# A helical minibinder against a primase C-terminal domain

The starting design is an 82-residue helical minibinder set against a DNA primase/nucleoside triphosphatase C-terminal domain-containing protein from Enterobacterales. All structures and binding outcomes described here are computed, and none comes from an experiment.

Target sequence: MIIRHLLNEFADQNKAKKLLQAQRDSNEALSVKCHSDPLYNFCAYLVSLGEELGMKMGTKNIYPRAPRIYLYHAYLSFMEAYGFERPLTLTKFGDSLPKVMQEYKKDYRKFKTKKGYYYNVNLTDDANEWLPAVPEHLNK

Starting binder sequence: STALEKLEKIAIKAKPKFEKHGLNIKELQSLVINVLESNDPKERAKIAAEQVAYIIDHYSDYSDEKMKVLYQIADYLDEIIN

Folding the sequences together gives this model.
């Protein structure tokens, strides 16, 4: 009885240790990609939202630039602020973004509203490092 | 122009992808044809890009070949506009 209990407890500890190591290895790989790939760096500023809140995708040809409304505008503003050249086209951004979000284990889906289609993401407060200032009448 | 040739090719390829989902393929084709036949493709492309952006926001299907075609059209129009 005691020996069997110890063996079961040891096996459970080994499972937990392997799971923690796999998670650590995955986080280290994401940290490397975040430094070396601007899209991974950008996606670190995204948080997944609950129901029916989020951002529109947008296109480069929507004026004025609105990085708090349009996901592609946020990406372009990020790239410009950090001096990264050759941002992805909308086609490549739209194709790549779901894959990167999946690696971060961040939910990323599109949903329909009366006002059109939105993605269930927003910018974290850390994005204020590169976002334009919020106009004073909106700052509460 | 390479951007104009790409735009023409994608408009022809797009027809079967859009017929089912409420996007009038004739309207999208007309937008592209107006650019291709224009004496001022840059100015016409600005007009078309606004309409394509509206389509993307209001008529897009999730994560399929139709969205890719709409994004490609938007990107090619952007190349023409610069």
């Amino acid at each position: 009885m005691i020996i069997r209990h110890l063996l079961n407890e040891f096996a459970d500890q080994n499972k937990a240790k392997k799971l923690l190591q796999a998670q650590r290895d995955s986080n280290e790989a994401l940290s490397v990609k975040c430094h070396s790939d601007p899209l991974y760096n950008f996606c670190a500023y995204l948080v997944s939202l609950g129901e029916e809140l989020g951002m529109k995708m947008g296109t480069k040809n929507i004026y004025p630039r609105a990085p708090r409304i349009y996901l592609y505008h946020a990406y372009l503003s990020f790239m410009e602020a950090y001096g990264f050249e050759r941002p992805l086209t909308l086609t490549k951004f739209g194709d790549s973004l779901p894959k990167v979000m999946q690696e971060y284990k961040k939910d990323y889906r599109k949903f329909k509203t009366k006002k059109g289609y939105y993605y269930n993401v927003n910018l974290t407060d850390d994005a204020n490092e590169w976002l334009p200032a919020v106009p004073e009448h909106l700052n509460k | 122009s390479t951007a104009l040739e790409k735009l023409e090719k994608i408009a022809i390829k797009a027809k079967p992808k859009f017929e089912k989902h409420g996007l009038n393929i004739k309207e999208l084709q007309s937008l592209v044809i107006n650019v291709l036949e224009s004496n001022d493709p840059k100015e016409r492309a600005k007009i078309a890009a606004e309409q394509v952006a509206y389509i993307i926001d209001h008529y897009s299907d999730y994560s399929d070949e139709k969205m890719k075609v709409l994004y490609q059209i938007a990107d090619y129009l952007d190349e023409i506009i610069n």

The binder presents helices 3 and 4 and the loop between them. On helix 3, Ala53 rests against target Thr59 and Ile62, while Asp57 pairs its backbone with that of target Tyr117. The loop reaches target Lys110. On helix 4, Tyr71, Gln72 and Asp75 gather around target Thr91, and Asp78 forms a salt bridge with target Lys60.

Each mutant is made from the current lead, the best design so far, and compared with it.

## Helix 4 and target Thr91

With L77A included, the binder is predicted to fall far behind the starting design. Binder Leu77 has no persistent target contact, yet the mutant cannot be placed reliably on the target. The leucine may support the binder's own fold.

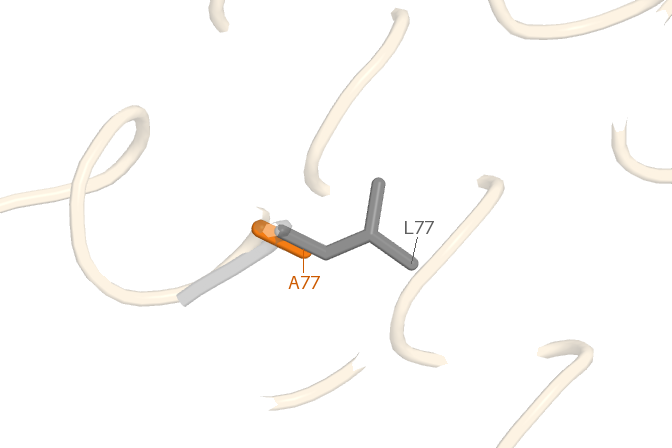
L77A, with no target residue near enough to draw; close-ups show the old side chain in gray, the new in orange and target residues in blue. Throughout, dashed lines are the polar contacts of just the one model drawn; only those that persist from model to model count as bonds in the text.

The mutant carrying Q72R greatly underperforms the current lead in modelled binding. Binder Gln72 lies against target Thr91 and makes a backbone hydrogen bond to it. With arginine no convincing complex emerges, perhaps because a long, charged side chain suits this close approach poorly.

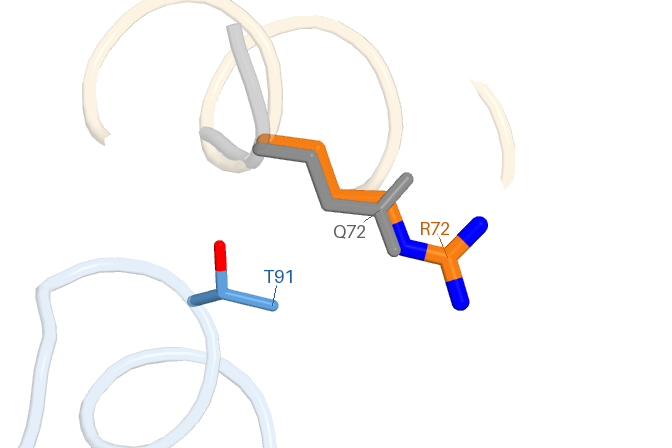
Q72R beside target Thr91.

## Helix 3 and the adjoining loop

Swap in A53V and predicted binding becomes much weaker. Binder Ala53 nestles against target Thr59 and Ile62, whereas valine leaves the binding mode uncertain. The target loop seems to have room for a methyl group and little more.

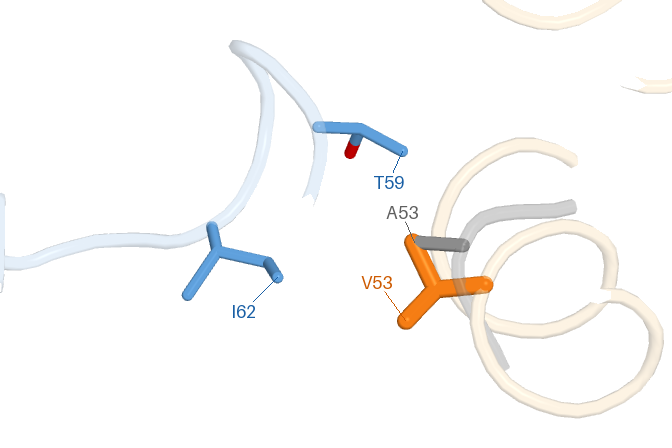
A53V with target Thr59 and Ile62.

In silico, H58R looks like a large step down. Binder His58 only grazes target Lys115, Gly116 and Tyr117, and the mutant has no dependable placement. Arginine's positive charge may be unwelcome near the target lysine.

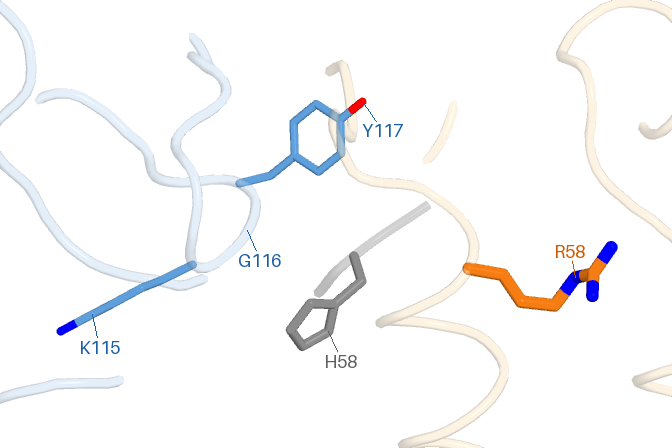
H58R laid onto the earlier pose, with target Lys115, Gly116 and Tyr117.

Relative to the current lead, H58N greatly strengthens the computed association. Binder Asn58 brushes the same target residues as histidine, plus Lys56, and neighbouring binder Asp57 gains a hydrogen bond to the backbone of target Met57. A small, neutral amide may let the helix end settle better between the target's lysines. H58N is carried forward.

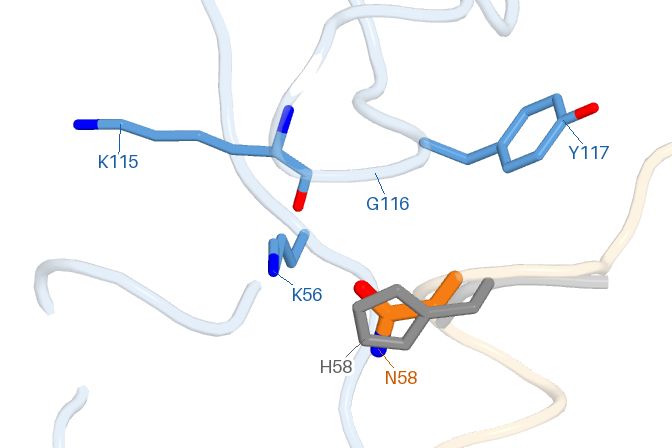
H58N among target Lys56, Lys115, Gly116 and Tyr117.

With S60Y present, the binder is expected to trail the current lead by a wide margin. Binder Ser60 makes a backbone hydrogen bond to target Lys110, while tyrosine merely skims target Tyr117. Binder Asp57 loses its bond to target Met57, and binder Asp61 its packing against target Tyr117. A new salt bridge from binder Lys68 to target Asp95 apparently cannot compensate.

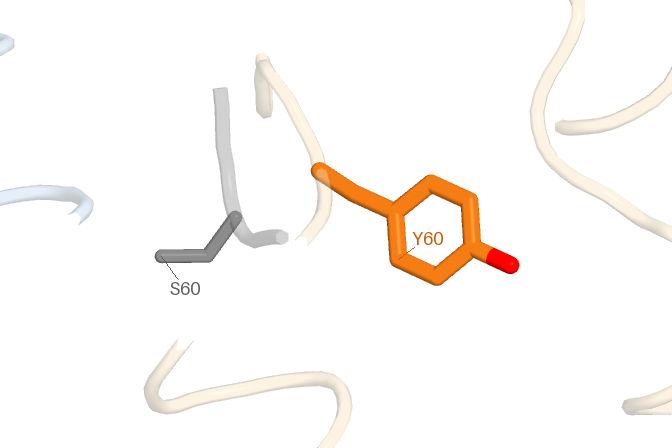
S60Y, with the old binder laid onto the new pose and no target residue near enough to draw.

The binder bearing D57S falls far short of the current lead in predicted binding. Its Asp57 leans on target Lys56 and hydrogen-bonds to the target backbone at Met57, Gly58 and Tyr117. Serine gives no well-defined complex, probably because it lacks the carboxylate's reach and charge for engaging backbone amides.

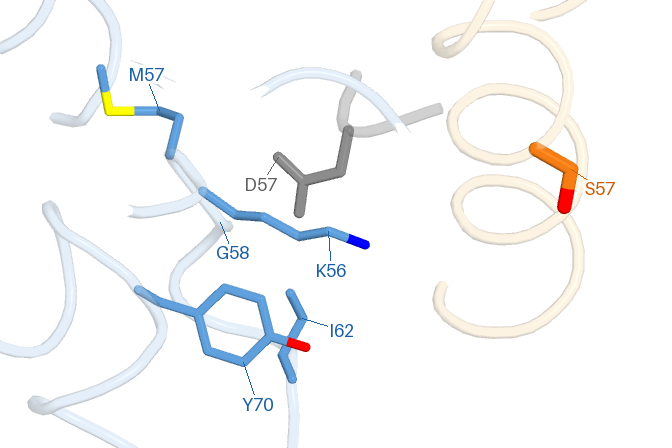
D57S laid onto the earlier pose, with target Lys56, Met57, Gly58, Ile62 and Tyr70.

## Around the target's Thr59–Ile62 loop and Thr91

Introduce S60E+Q72R+D78V+N82G and the design becomes a much weaker binder in the model. Beforehand, binder Ser60 bonds to target Lys110, and binder Gln72 to target Thr91. Binder Asp78 engages target Lys60 and Asn61, the latter also brushed by binder Asn82. The mutant has no reliable placement. Q72R, already harmful alone, may suffice to explain this, but the effects cannot be separated.

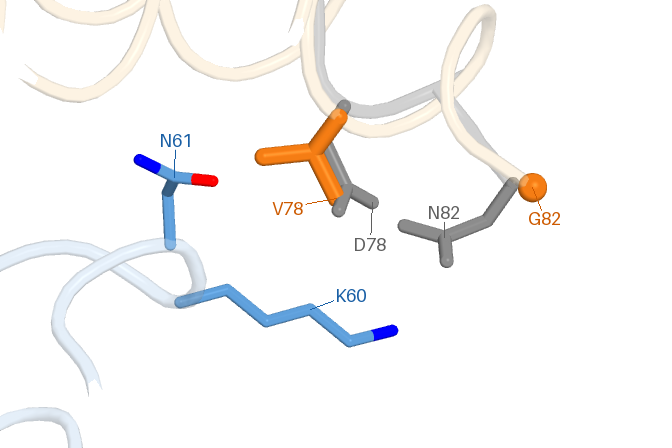
D78V and N82G with target Lys60 and Asn61.

By computation, A53K is a severe downgrade. The fit of binder Ala53 against target Thr59 and Ile62 gives way to an unresolved complex. As with valine, size is the likely problem, and nearby target Lys60 may add repulsion.

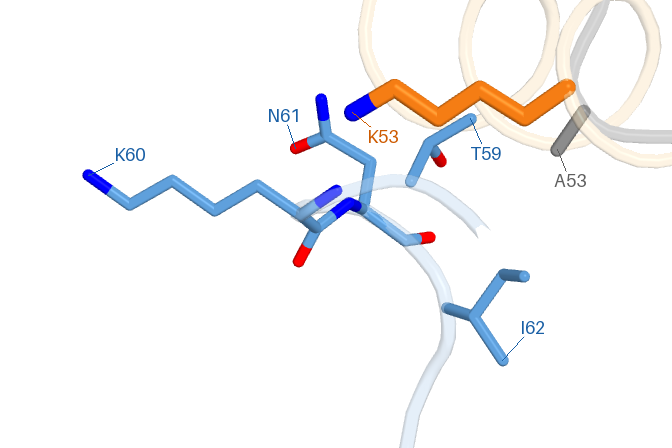
A53K laid onto the earlier pose, with target Thr59, Lys60, Asn61 and Ile62.

Compared with the current lead, Q72L sharply weakens the predicted association. Binder Gln72 sits on target Thr91, but leucine yields no credible arrangement. Since charged and hydrophobic replacements both fare poorly, the site appears to prefer glutamine's shape and neutral polarity.

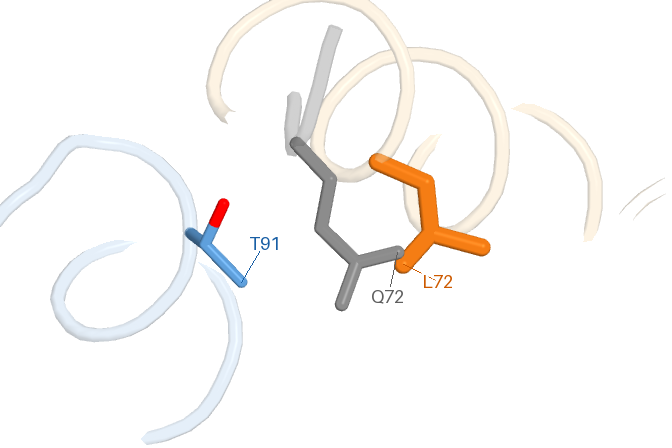
Q72L laid onto the earlier pose, beside target Thr91.

## The interface rim and outlying positions

With R44K in place, the binder is predicted to outbind the current lead. Neither arginine nor lysine at this helix 3 position keeps a lasting contact with the target, so the contacts do not explain the gain. R44K joins H58N in the current lead.

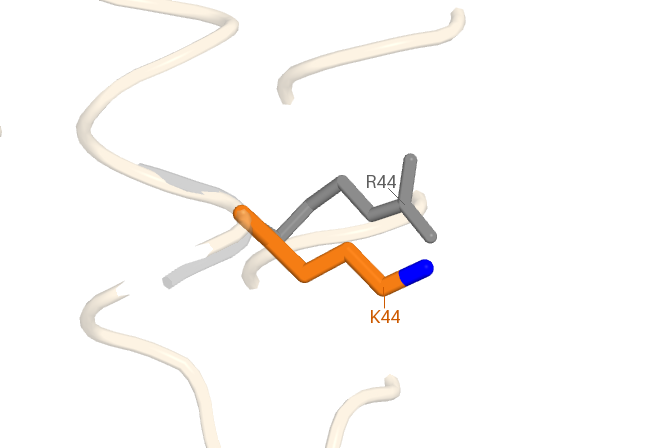
R44K, with no target residue near enough to draw.

The mutant carrying A49K+Y59F+S60N+A74L performs far below the current lead in modelled binding. Binder Ala49 had rested on target Asn61. The other replaced residues made only glancing contacts, with target Lys110 and Tyr117 from the loop and target Thr59, Asn61 and Leu90 from helix 4. No trustworthy complex remains. Enlarging the alanines could crowd the interface, though this mutant singles out no change.

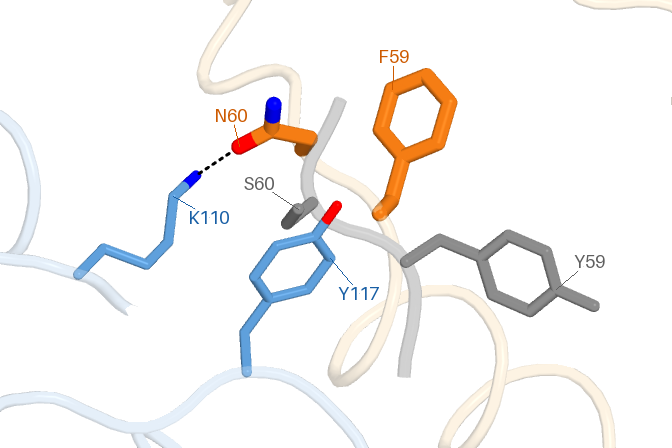
S60N and Y59F with target Lys110 and Tyr117.

Swap in N24P+S30E+K66V+D78S and the design ends up a stronger predicted binder. Binder positions 24, 30 and 66 have no sustained target contact before or after. Binder Ser78 keeps aspartate's hydrogen bond to target Asn61 but gives up the packing and salt bridge with target Lys60, and binder Tyr71 loses its contact with target Met57. The salt bridge thus seems dispensable here, although the contacts neither explain the gain nor assign it to one change. All four changes are carried forward.

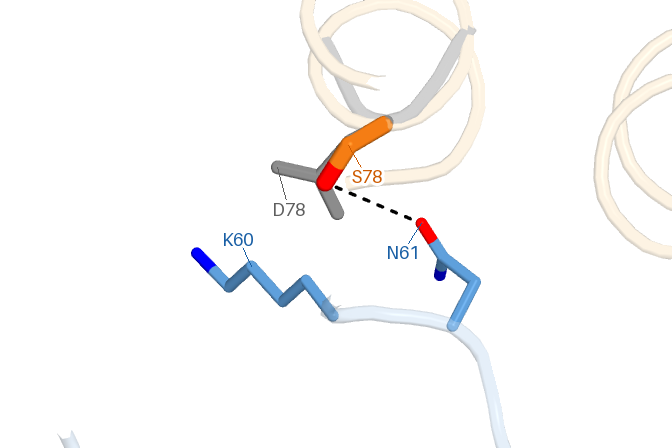
D78S with target Lys60 and Asn61.

## The surface around target Leu90

Modelling marks A49G+A53E+I56L+S60Y as a major setback. In the current lead, Ala49 lightly touches target Asn61, Ile56 lies near target Leu90, Ala53 meets target Thr59 and Ile62, and Ser60 bonds to target Lys110. The mutant's position is indeterminate. Earlier mutants cast suspicion on S60Y and on enlarging Ala53, but their shares are unknown.

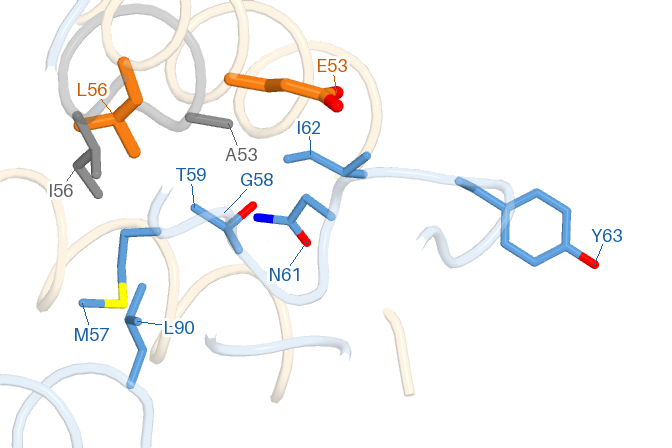
A53E and I56L with target Met57, Gly58, Thr59, Asn61, Ile62, Tyr63 and Leu90.

Against the current lead, Y71R greatly weakens the computed association. Binder Tyr71 covers target Leu90, Thr91 and Gly94, with a backbone hydrogen bond to Thr91, whereas arginine produces no settled binding mode. Glycine leaves a flat patch on a helix, which a ring probably covers better than a flexible, charged chain.

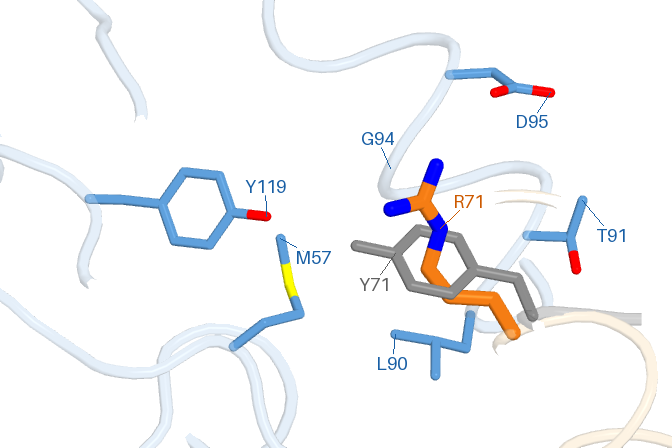
Y71R with target Met57, Leu90, Thr91, Gly94, Asp95 and Tyr119.

Once I56K is included, the binder is expected to lag far behind the current lead. Binder Ile56 makes only light contact with target Met57, Gly58, Thr59 and Leu90, yet the lysine mutant cannot be positioned with confidence. A charge may be costly in this partly nonpolar setting.

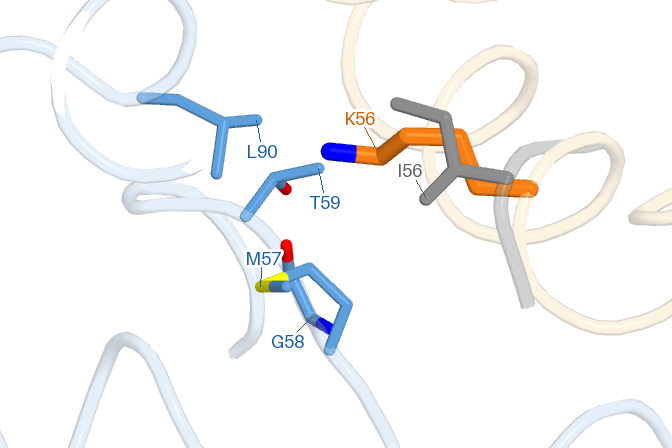
I56K laid onto the earlier pose, with target Met57, Gly58, Thr59 and Leu90.

The binder with A74L alone is predicted to bind far less well than the current lead. Its Ala74 just reaches target Thr59 and Leu90, and leucine leaves no clear binding geometry. The light contact probably marks a gap too narrow for a larger side chain.

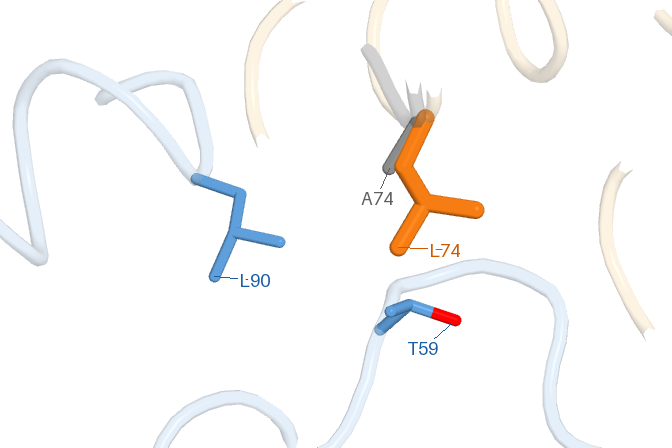
A74L laid onto the earlier pose, with target Thr59 and Leu90.

## The interface as a whole

The best design overall carries N24P+S30E+R44K+H58N+K66V+D78S. It is predicted to bind far better than the starting design, and its interface is modelled with confidence.

Final binder sequence: STALEKLEKIAIKAKPKFEKHGLPIKELQELVINVLESNDPKEKAKIAAEQVAYIIDNYSDYSDEVMKVLYQIADYLSEIIN

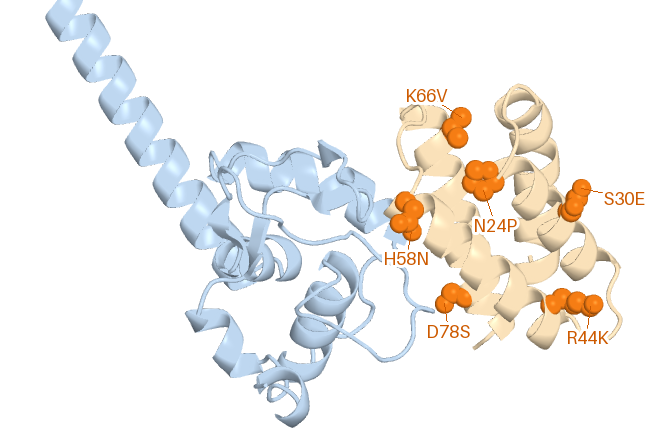
The final complex, with the target in pale blue, the binder in pale orange and side chains that differ from the start as orange spheres.

The predictions favor a binder that holds both the target's Lys56–Ile62 loop and its helix at Leu90–Gly94. On binder helix 3, this calls for a tiny side chain at 53 and an aspartate at 57 to engage the target backbone, with asparagine preferred to histidine or arginine at 58. On helix 4, it calls for an aromatic Tyr71 and a neutral, polar Gln72 around target Thr91. Binder Asp75, never varied, hydrogen-bonds to the start of that target helix. Serine serves at binder position 60, by target Lys110, and at 78, by target Asn61.

The predictions disfavor added bulk at binder positions 53, 60 and 74, and positive charge at 56, 58, 71 and 72. They also favor keeping the hydrophobic Ile56 and Leu77 of the binder, even though these touch the target little or not at all.